A nanobody against a Chloroflexota nucleotidyltransferase domain

The target was a nucleotidyltransferase domain-containing protein from Chloroflexota. Its site centred on a largely hydrophobic helical face and the adjoining loops. All structures here were modelled, and every effect on binding is a prediction drawn from them.

Target sequence: MLQQQTRREKHMKWLRHSLTRTSPILEDRLSRAKKTAHQVARLLKENYDVNRVRLFGSLLHPDQFHADSDVDLAVEGLTMANYWDALADVLFFDSEFIIDLVDPETCPSAIWDIVEREGVDL

Starting nanobody: QVQLVESGGGSVQAGGSLRLSCAASGYWFEDYLLAWFRQAPGKGDERVAVIKSDDGETNYADSVKGRFTISQDNAKNTVYLQMNSLKPEDTALYYCASFYRDQFGRIRINWGQGTQVTVSS

A model of the two together, with the target as the first chain:
Amino acid sequence: MLQQQTRREKHMKWLRHSLTRTSPILEDRLSRAKKTAHQVARLLKENYDVNRVRLFGSLLHPDQFHADSDVDLAVEGLTMANYWDALADVLFFDSEFIIDLVDPETCPSAIWDIVEREGVDL
Amino acid sequence: QVQLVESGGGSVQAGGSLRLSCAASGYWFEDYLLAWFRQAPGKGDERVAVIKSDDGETNYADSVKGRFTISQDNAKNTVYLQMNSLKPEDTALYYCASFYRDQFGRIRINWGQGTQVTVSS
Repeated sequence: MLQQQTRREKHMKWLRHSLTRTSPILEDRLSRAKKTAHQVARLLKENYDVNRVRLFGSLLHPDQFHADSDVDLAVEGLTMANYWDALADVLFFDSEFIIDLVDPETCPSAIWDIVEREGVDL
Repeated sequence: QVQLVESGGGSVQAGGSLRLSCAASGYWFEDYLLAWFRQAPGKGDERVAVIKSDDGETNYADSVKGRFTISQDNAKNTVYLQMNSLKPEDTALYYCASFYRDQFGRIRINWGQGTQVTVSS
């Protein structure tokens, strides 16, 4: 039940935001989102010594990017000892974007397959 | 399966206070990070506060720092958000998410459904 409600919430959120987008504003927002992605990747590499950070999801597909799109990052090499510290830093990174962080141990395999097929190294 | 239930929302005048609760039903893991988020009408999600279970360390969005306090009561499997000096711009659906380590060491995420907070001027 809760998983189905979460999926419905994501669908409704996407629909609402798709109806309000404008092209020039979205192009500027996409540029800022990619800059944020690089800044968070640098934080993870410098402070947590991670092996690899990849961008995936809607930032790679401009026709799917909208006013409320999250920044989706995949990380490898984040230790269990550092996990909560890194997650807190990413969740509270100073930006207008929510960062969605996935890793191979917590991520559903279908999502990780997308990361492996489409993910772009940062 | 862990289920999260938020409570404590309601209507209040500007300058007032509310305390939100995020409680787990069923199994409660000792090793977790819990975050509060909010979504105002027509706006994207905003991070509000986070607490780590192991050392009690907290972090807050700048917009709520000094006014909101996150705390935990592990005896009750509950995390609280004390909201003081409320402003009309704090009006939102507040929801919690728990990031926890299951019995196999995997990080799992549960989301709550949310509790409405309305602050009138």

Numbering runs sequentially along each chain, without an antibody scheme. At the outset, binder L33 lay against target W84, L87 and A88, while binder V50 and N59 met target F92. Binder K52 formed a salt bridge with target D85, and framework R47 hydrogen-bonded to the target backbone. Each candidate was made from the incumbent, the best design so far, and all changes refer to the binder.

Were the binder to take on Y32→N/L33→V/Y100→R/R106→I, the predicted result would be a large loss of binding. The candidate had no reliable pose. Both tyrosines had only grazed target W84, but L33 in CDR1 had rested on the helix, which the shorter valine may have struggled to reach.

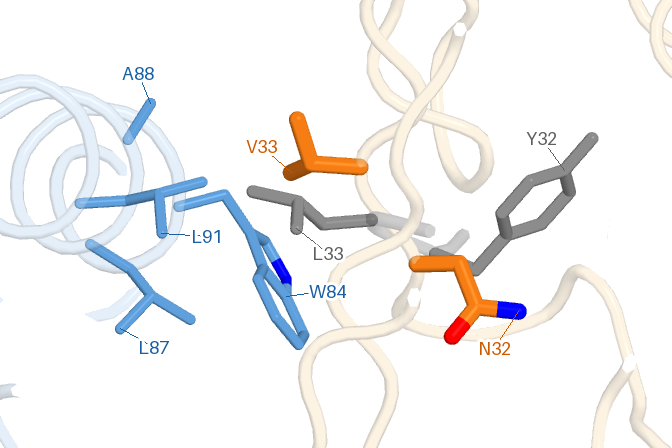
L33→V and Y32→N near target W84, L87 and A88, with old side chains gray, new ones orange and target residues blue. These views use one predicted model apiece and draw its polar contacts as dashes; a bond that most other predictions lack is treated as absent in the text.

Predicted binding after L33→R/V50→I/R106→K/I107→A deteriorated sharply, and the model could not place the binder with confidence. Arginine brought charge to a nonpolar patch, and alanine removed most of the CDR3 side chain that had touched target M80, Y83, W84 and T106. Either could have been costly.

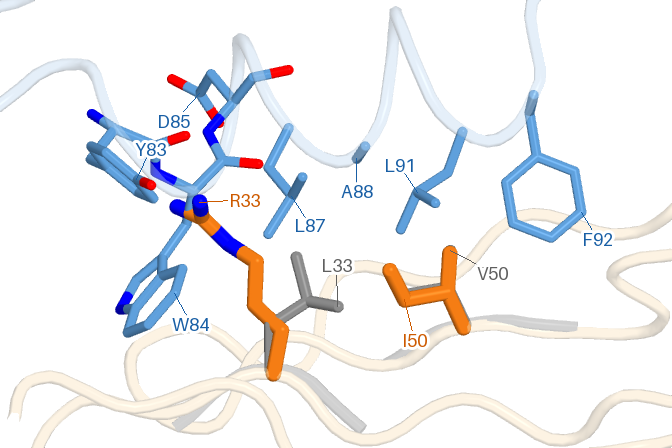
L33→R and V50→I on the incumbent's pose, near target W84, L87 and F92.

Introducing Y32→G/D54→A/E57→S/R101→L lowered the predicted affinity. Binder R101 had lain against target M80, and E57 had sat near the like-charged target D85. Removing that repulsion might have helped, but the pose was uncertain, and the old contacts did not explain the loss.

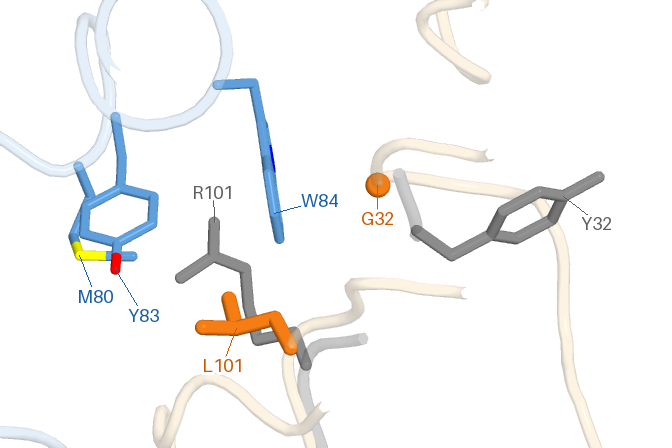
R101→L and Y32→G near target M80, Y83 and W84.

K52→R/R101→F/Q103→R/I107→L, compared with the incumbent, was predicted to reduce affinity greatly. The changes at 52 and 107 kept the chemistry of side chains that had met target W84, while 101 became aromatic beside target M80. With no dependable pose, the cause remained open.

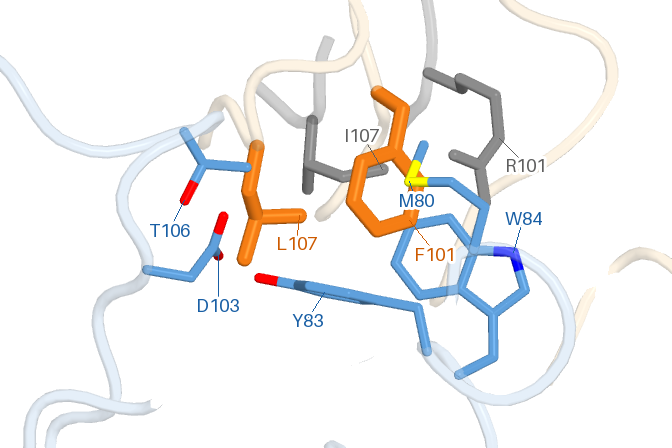
I107→L and R101→F on the incumbent's pose, near target M80, Y83 and W84.

With L33→S/V50→I/N59→W/G105→V, the expected result was much weaker binding, and no convincing complex emerged. Serine gave up leucine's hydrophobic surface, and the larger side chains at 50 and 59 in CDR2 may have crowded target F92.

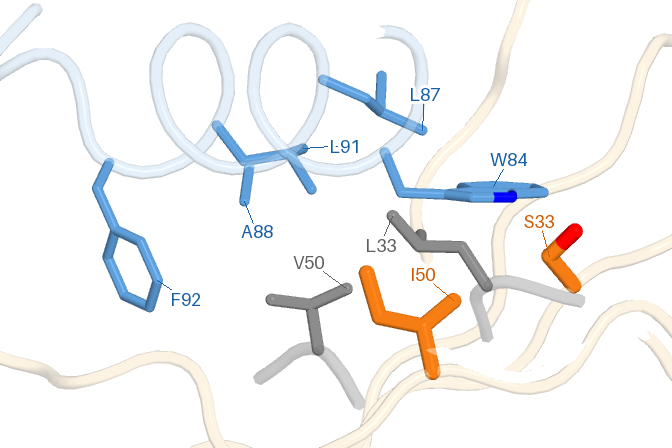
L33→S and V50→I near target W84, L87 and F92.

Modelled binding after D31→S/L33→F/R101→S/G105→R fell steeply, leaving the pose unresolved. Binder D31 had hydrogen-bonded to target W84 and lain against it. Serine may have been too short for that role, and phenylalanine too bulky for leucine's place.

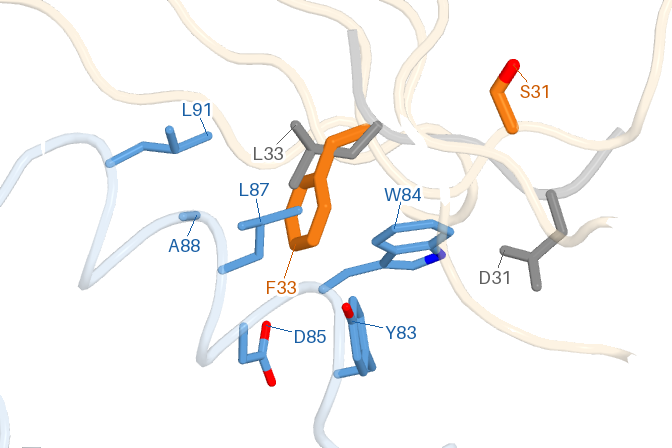
L33→F and D31→S on the incumbent's pose, near target W84, L87 and A88.

Introducing Y32→W/N59→E/F99→L/R101→F greatly lowered the computed affinity, with no trustworthy pose. The ring of binder F99 had met target W84 and L87, and leucine offered less surface. Glutamate also put a charge where the binder had touched target F92.

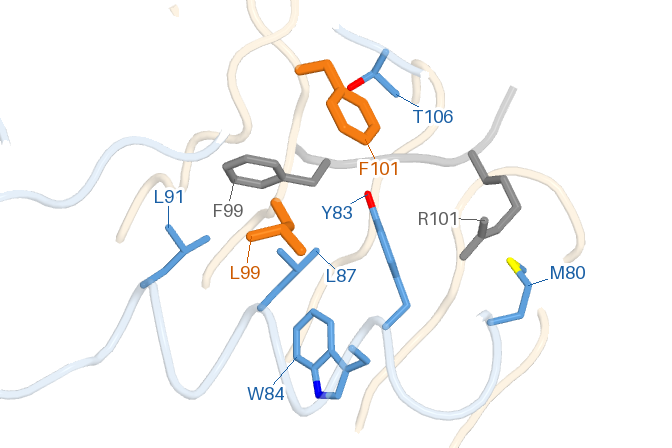
F99→L and R101→F near target M80, W84 and L87.

D31→Y/L33→F/D54→Y/N59→T was predicted to bind far more weakly than the incumbent. The added rings all replaced residues bordering target W84, so crowding was plausible, though the complex was too uncertain to show it.

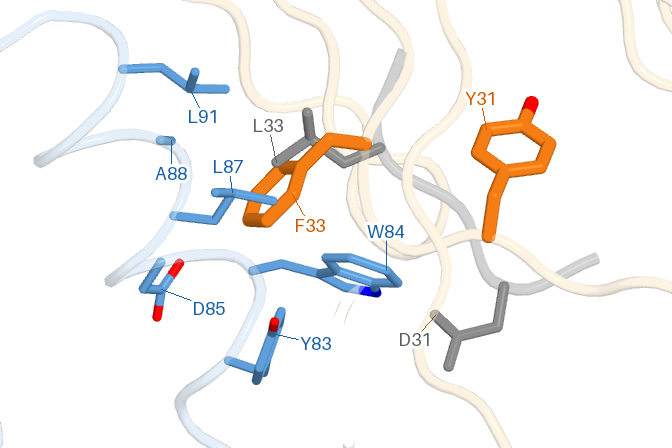
L33→F and D31→Y on the incumbent's pose, near target W84, L87 and A88.

Were the binder to carry D31→N/L33→I/N59→R/Y100→H, the prediction would be a loss of binding. The CDR1 changes beside target W84 preserved size but altered charge and branching, and arginine added charge by target F92. No firm pose was available to separate these effects.

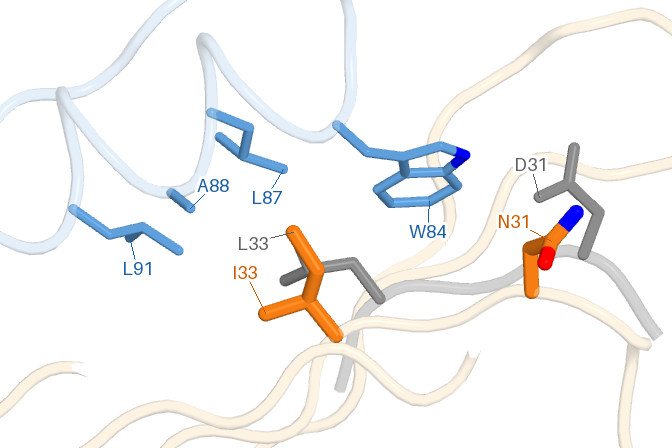
L33→I and D31→N near target W84, L87 and A88.

Predicted binding after N59→F/F99→Y/R101→Y/I107→E deteriorated greatly, without a settled pose. Glutamate replaced an isoleucine lodged against target M80, Y83 and W84, where shielding a charge from water would probably be expensive.

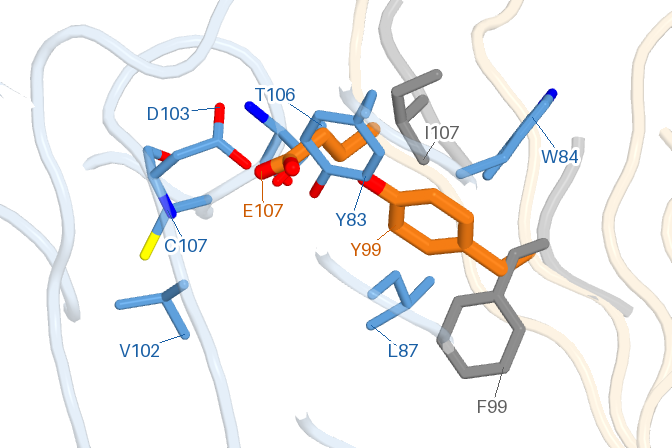
I107→E and F99→Y on the incumbent's pose, near target Y83, W84 and L87.

Introducing L33→P/E57→N/Y100→F/R106→D sharply lowered the expected affinity, and the binder's placement was doubtful. Proline shortened the side chain facing the target helix and removed a backbone hydrogen-bond donor, possibly distorting CDR1.

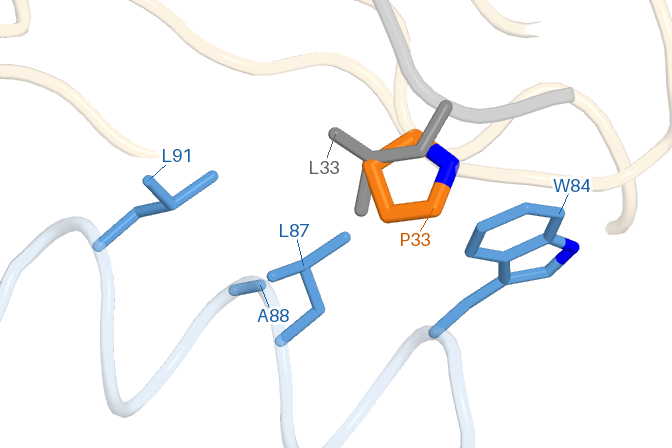
L33→P on the incumbent's pose, near target W84, L87 and A88.

D31→E/L33→F/E57→S/I107→R, set against the incumbent, was predicted to reduce affinity severely. No credible pose resulted. Both aliphatic residues flanking target W84 had been replaced, by a ring and a long cation that may have fitted poorly.

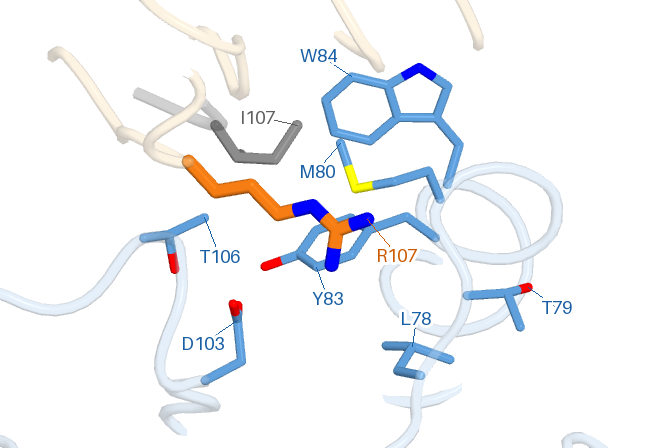
I107→R on the incumbent's pose, near target M80, Y83 and W84.

With Y32→G/R101→L/R106→L/I107→L, the predicted result was a large improvement in binding, and this candidate became the incumbent. The pose shifted. Binder L101 left target M80 for Y83, W84 and T106. Binder R106 had only brushed target E105, whereas L106 settled against target T106 and C107. Binder L107 met target W84 and L87 and formed a backbone-to-backbone hydrogen bond with target T106.

Binder G32, like the tyrosine before it, scarcely touched the target. Elsewhere, binder F37 gained contact with target L91, binder F99 lost target L87, and binder D62 approached the like-charged target D94. Trading arginines for leucines probably let CDR3 bury more nonpolar surface. Yet Y32→G, R101→L and I107→L had each appeared in losing candidates, and R106→L was never tested alone, so the credit belonged to the combination.

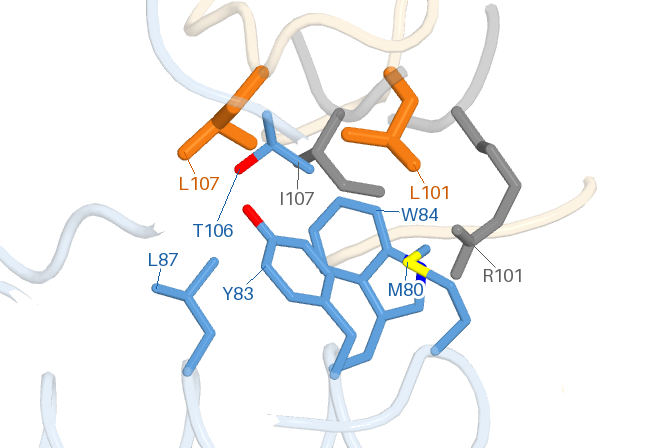
I107→L and R101→L near target Y83, W84, L87 and T106.

Computed binding after D31→W/E57→Y/N59→R/F99→P dropped far below that of the new incumbent, with no reliable pose. Tryptophan displaced the aspartate hydrogen-bonded to target W84, and proline removed a ring lying against target W84 and L91. Either loss could have mattered.

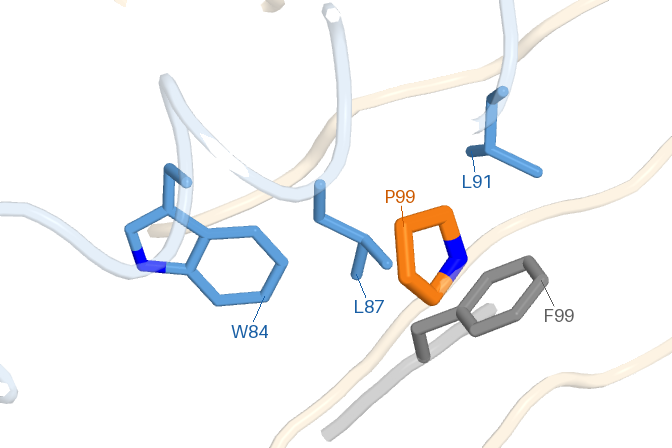
F99→P near target W84, L87 and L91.

Introducing K52→R/D54→G/E57→S/F104→Y raised the predicted affinity, and these changes were carried into the next incumbent. The pose shifted again. Binder R52 kept the salt bridge to target D85 and lay against target W84, a setting suited to arginine's flat, charged end. Serine removed the negative charge at 57, although binder D55 now approached target D85. Binder positions 54 and 104 made no stable contact before or after. Better charge pairing may have contributed, but K52→R and E57→S had both featured in earlier losses, so any benefit seemed to depend on context.

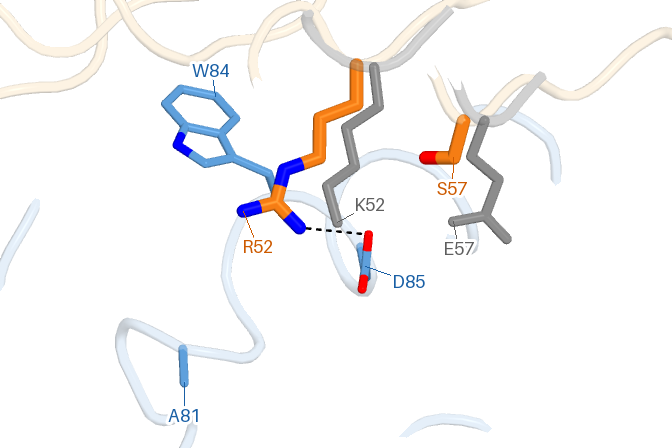
K52→R and E57→S near target A81, W84 and D85.

R52→P/N59→H/F99→I/L107→N, compared with this incumbent, was predicted to reduce affinity greatly. The pose was indeterminate. Proline could not form the salt bridge to target D85, and asparagine put a polar group where leucine had met target W84 and L87, both plausible costs.

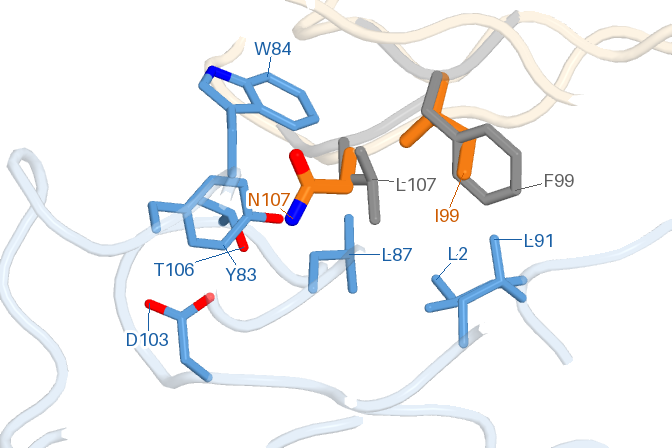
L107→N and F99→I on the incumbent's pose, near target W84, L87 and L91.

Were the binder to take on G32→P/R52→N/L107→I/I109→L, the predicted result would be a large loss of binding. No secure pose was found. Asparagine forfeited the charge paired with target D85, and proline constrained CDR1. The isomer swaps at 107 and at 109, which had touched target L2, could not be judged separately.

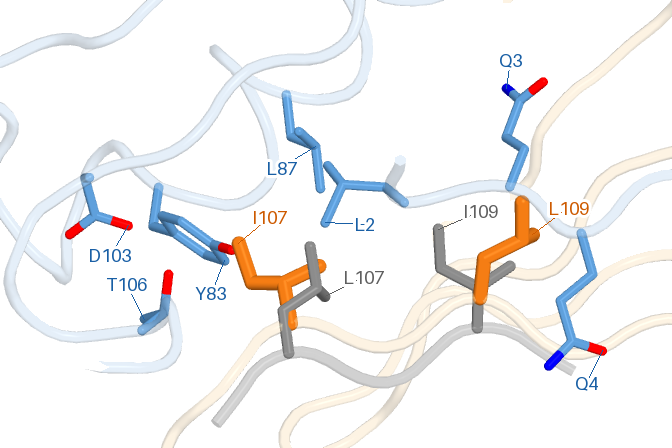
L107→I and I109→L on the incumbent's pose, near target L2, Y83 and L87.

The best design overall combined Y32→G/R101→L/R106→L/I107→L with K52→R/D54→G/E57→S/F104→Y. It was predicted to bind far better than the starting nanobody, with a confidently modelled interface.

Final nanobody: QVQLVESGGGSVQAGGSLRLSCAASGYWFEDGLLAWFRQAPGKGDERVAVIRSGDGSTNYADSVKGRFTISQDNAKNTVYLQMNSLKPEDTALYYCASFYLDQYGLLRINWGQGTQVTVSS

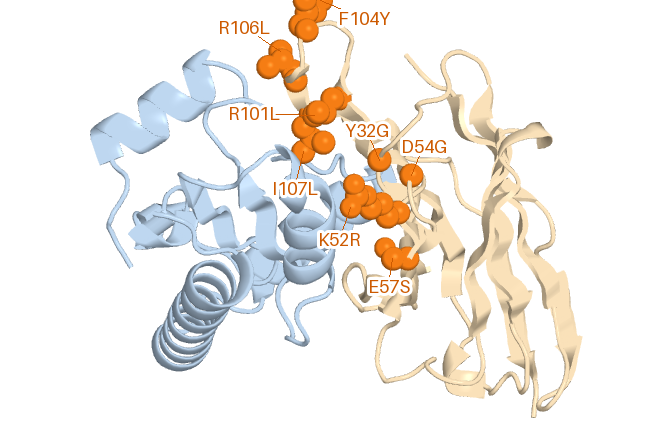
The final complex, with the target pale blue, the binder pale orange and side chains that differ from the start as orange spheres.

The predictions favored a binder that surrounded target W84 and its neighbours with aliphatic side chains: leucine at binder 33, 101 and 107, with another at 106 against target T106 and C107. They also favored a positive residue at binder 52, arginine in the best design, paired with target D85. The rest of the interface rested largely on binder D31 against target W84, aromatic F37 and F99 against target L91, compact V50 and N59 against target F92, and R47 bonded to the target backbone at L91, F93, S95 and F97.

The predictions disfavored every candidate that replaced binder L33, D31, N59 or F99, put a polar or charged residue at 107, or removed the charge at 52. Because changes always came in groups, these are cautions about combinations and do not establish any single residue as essential.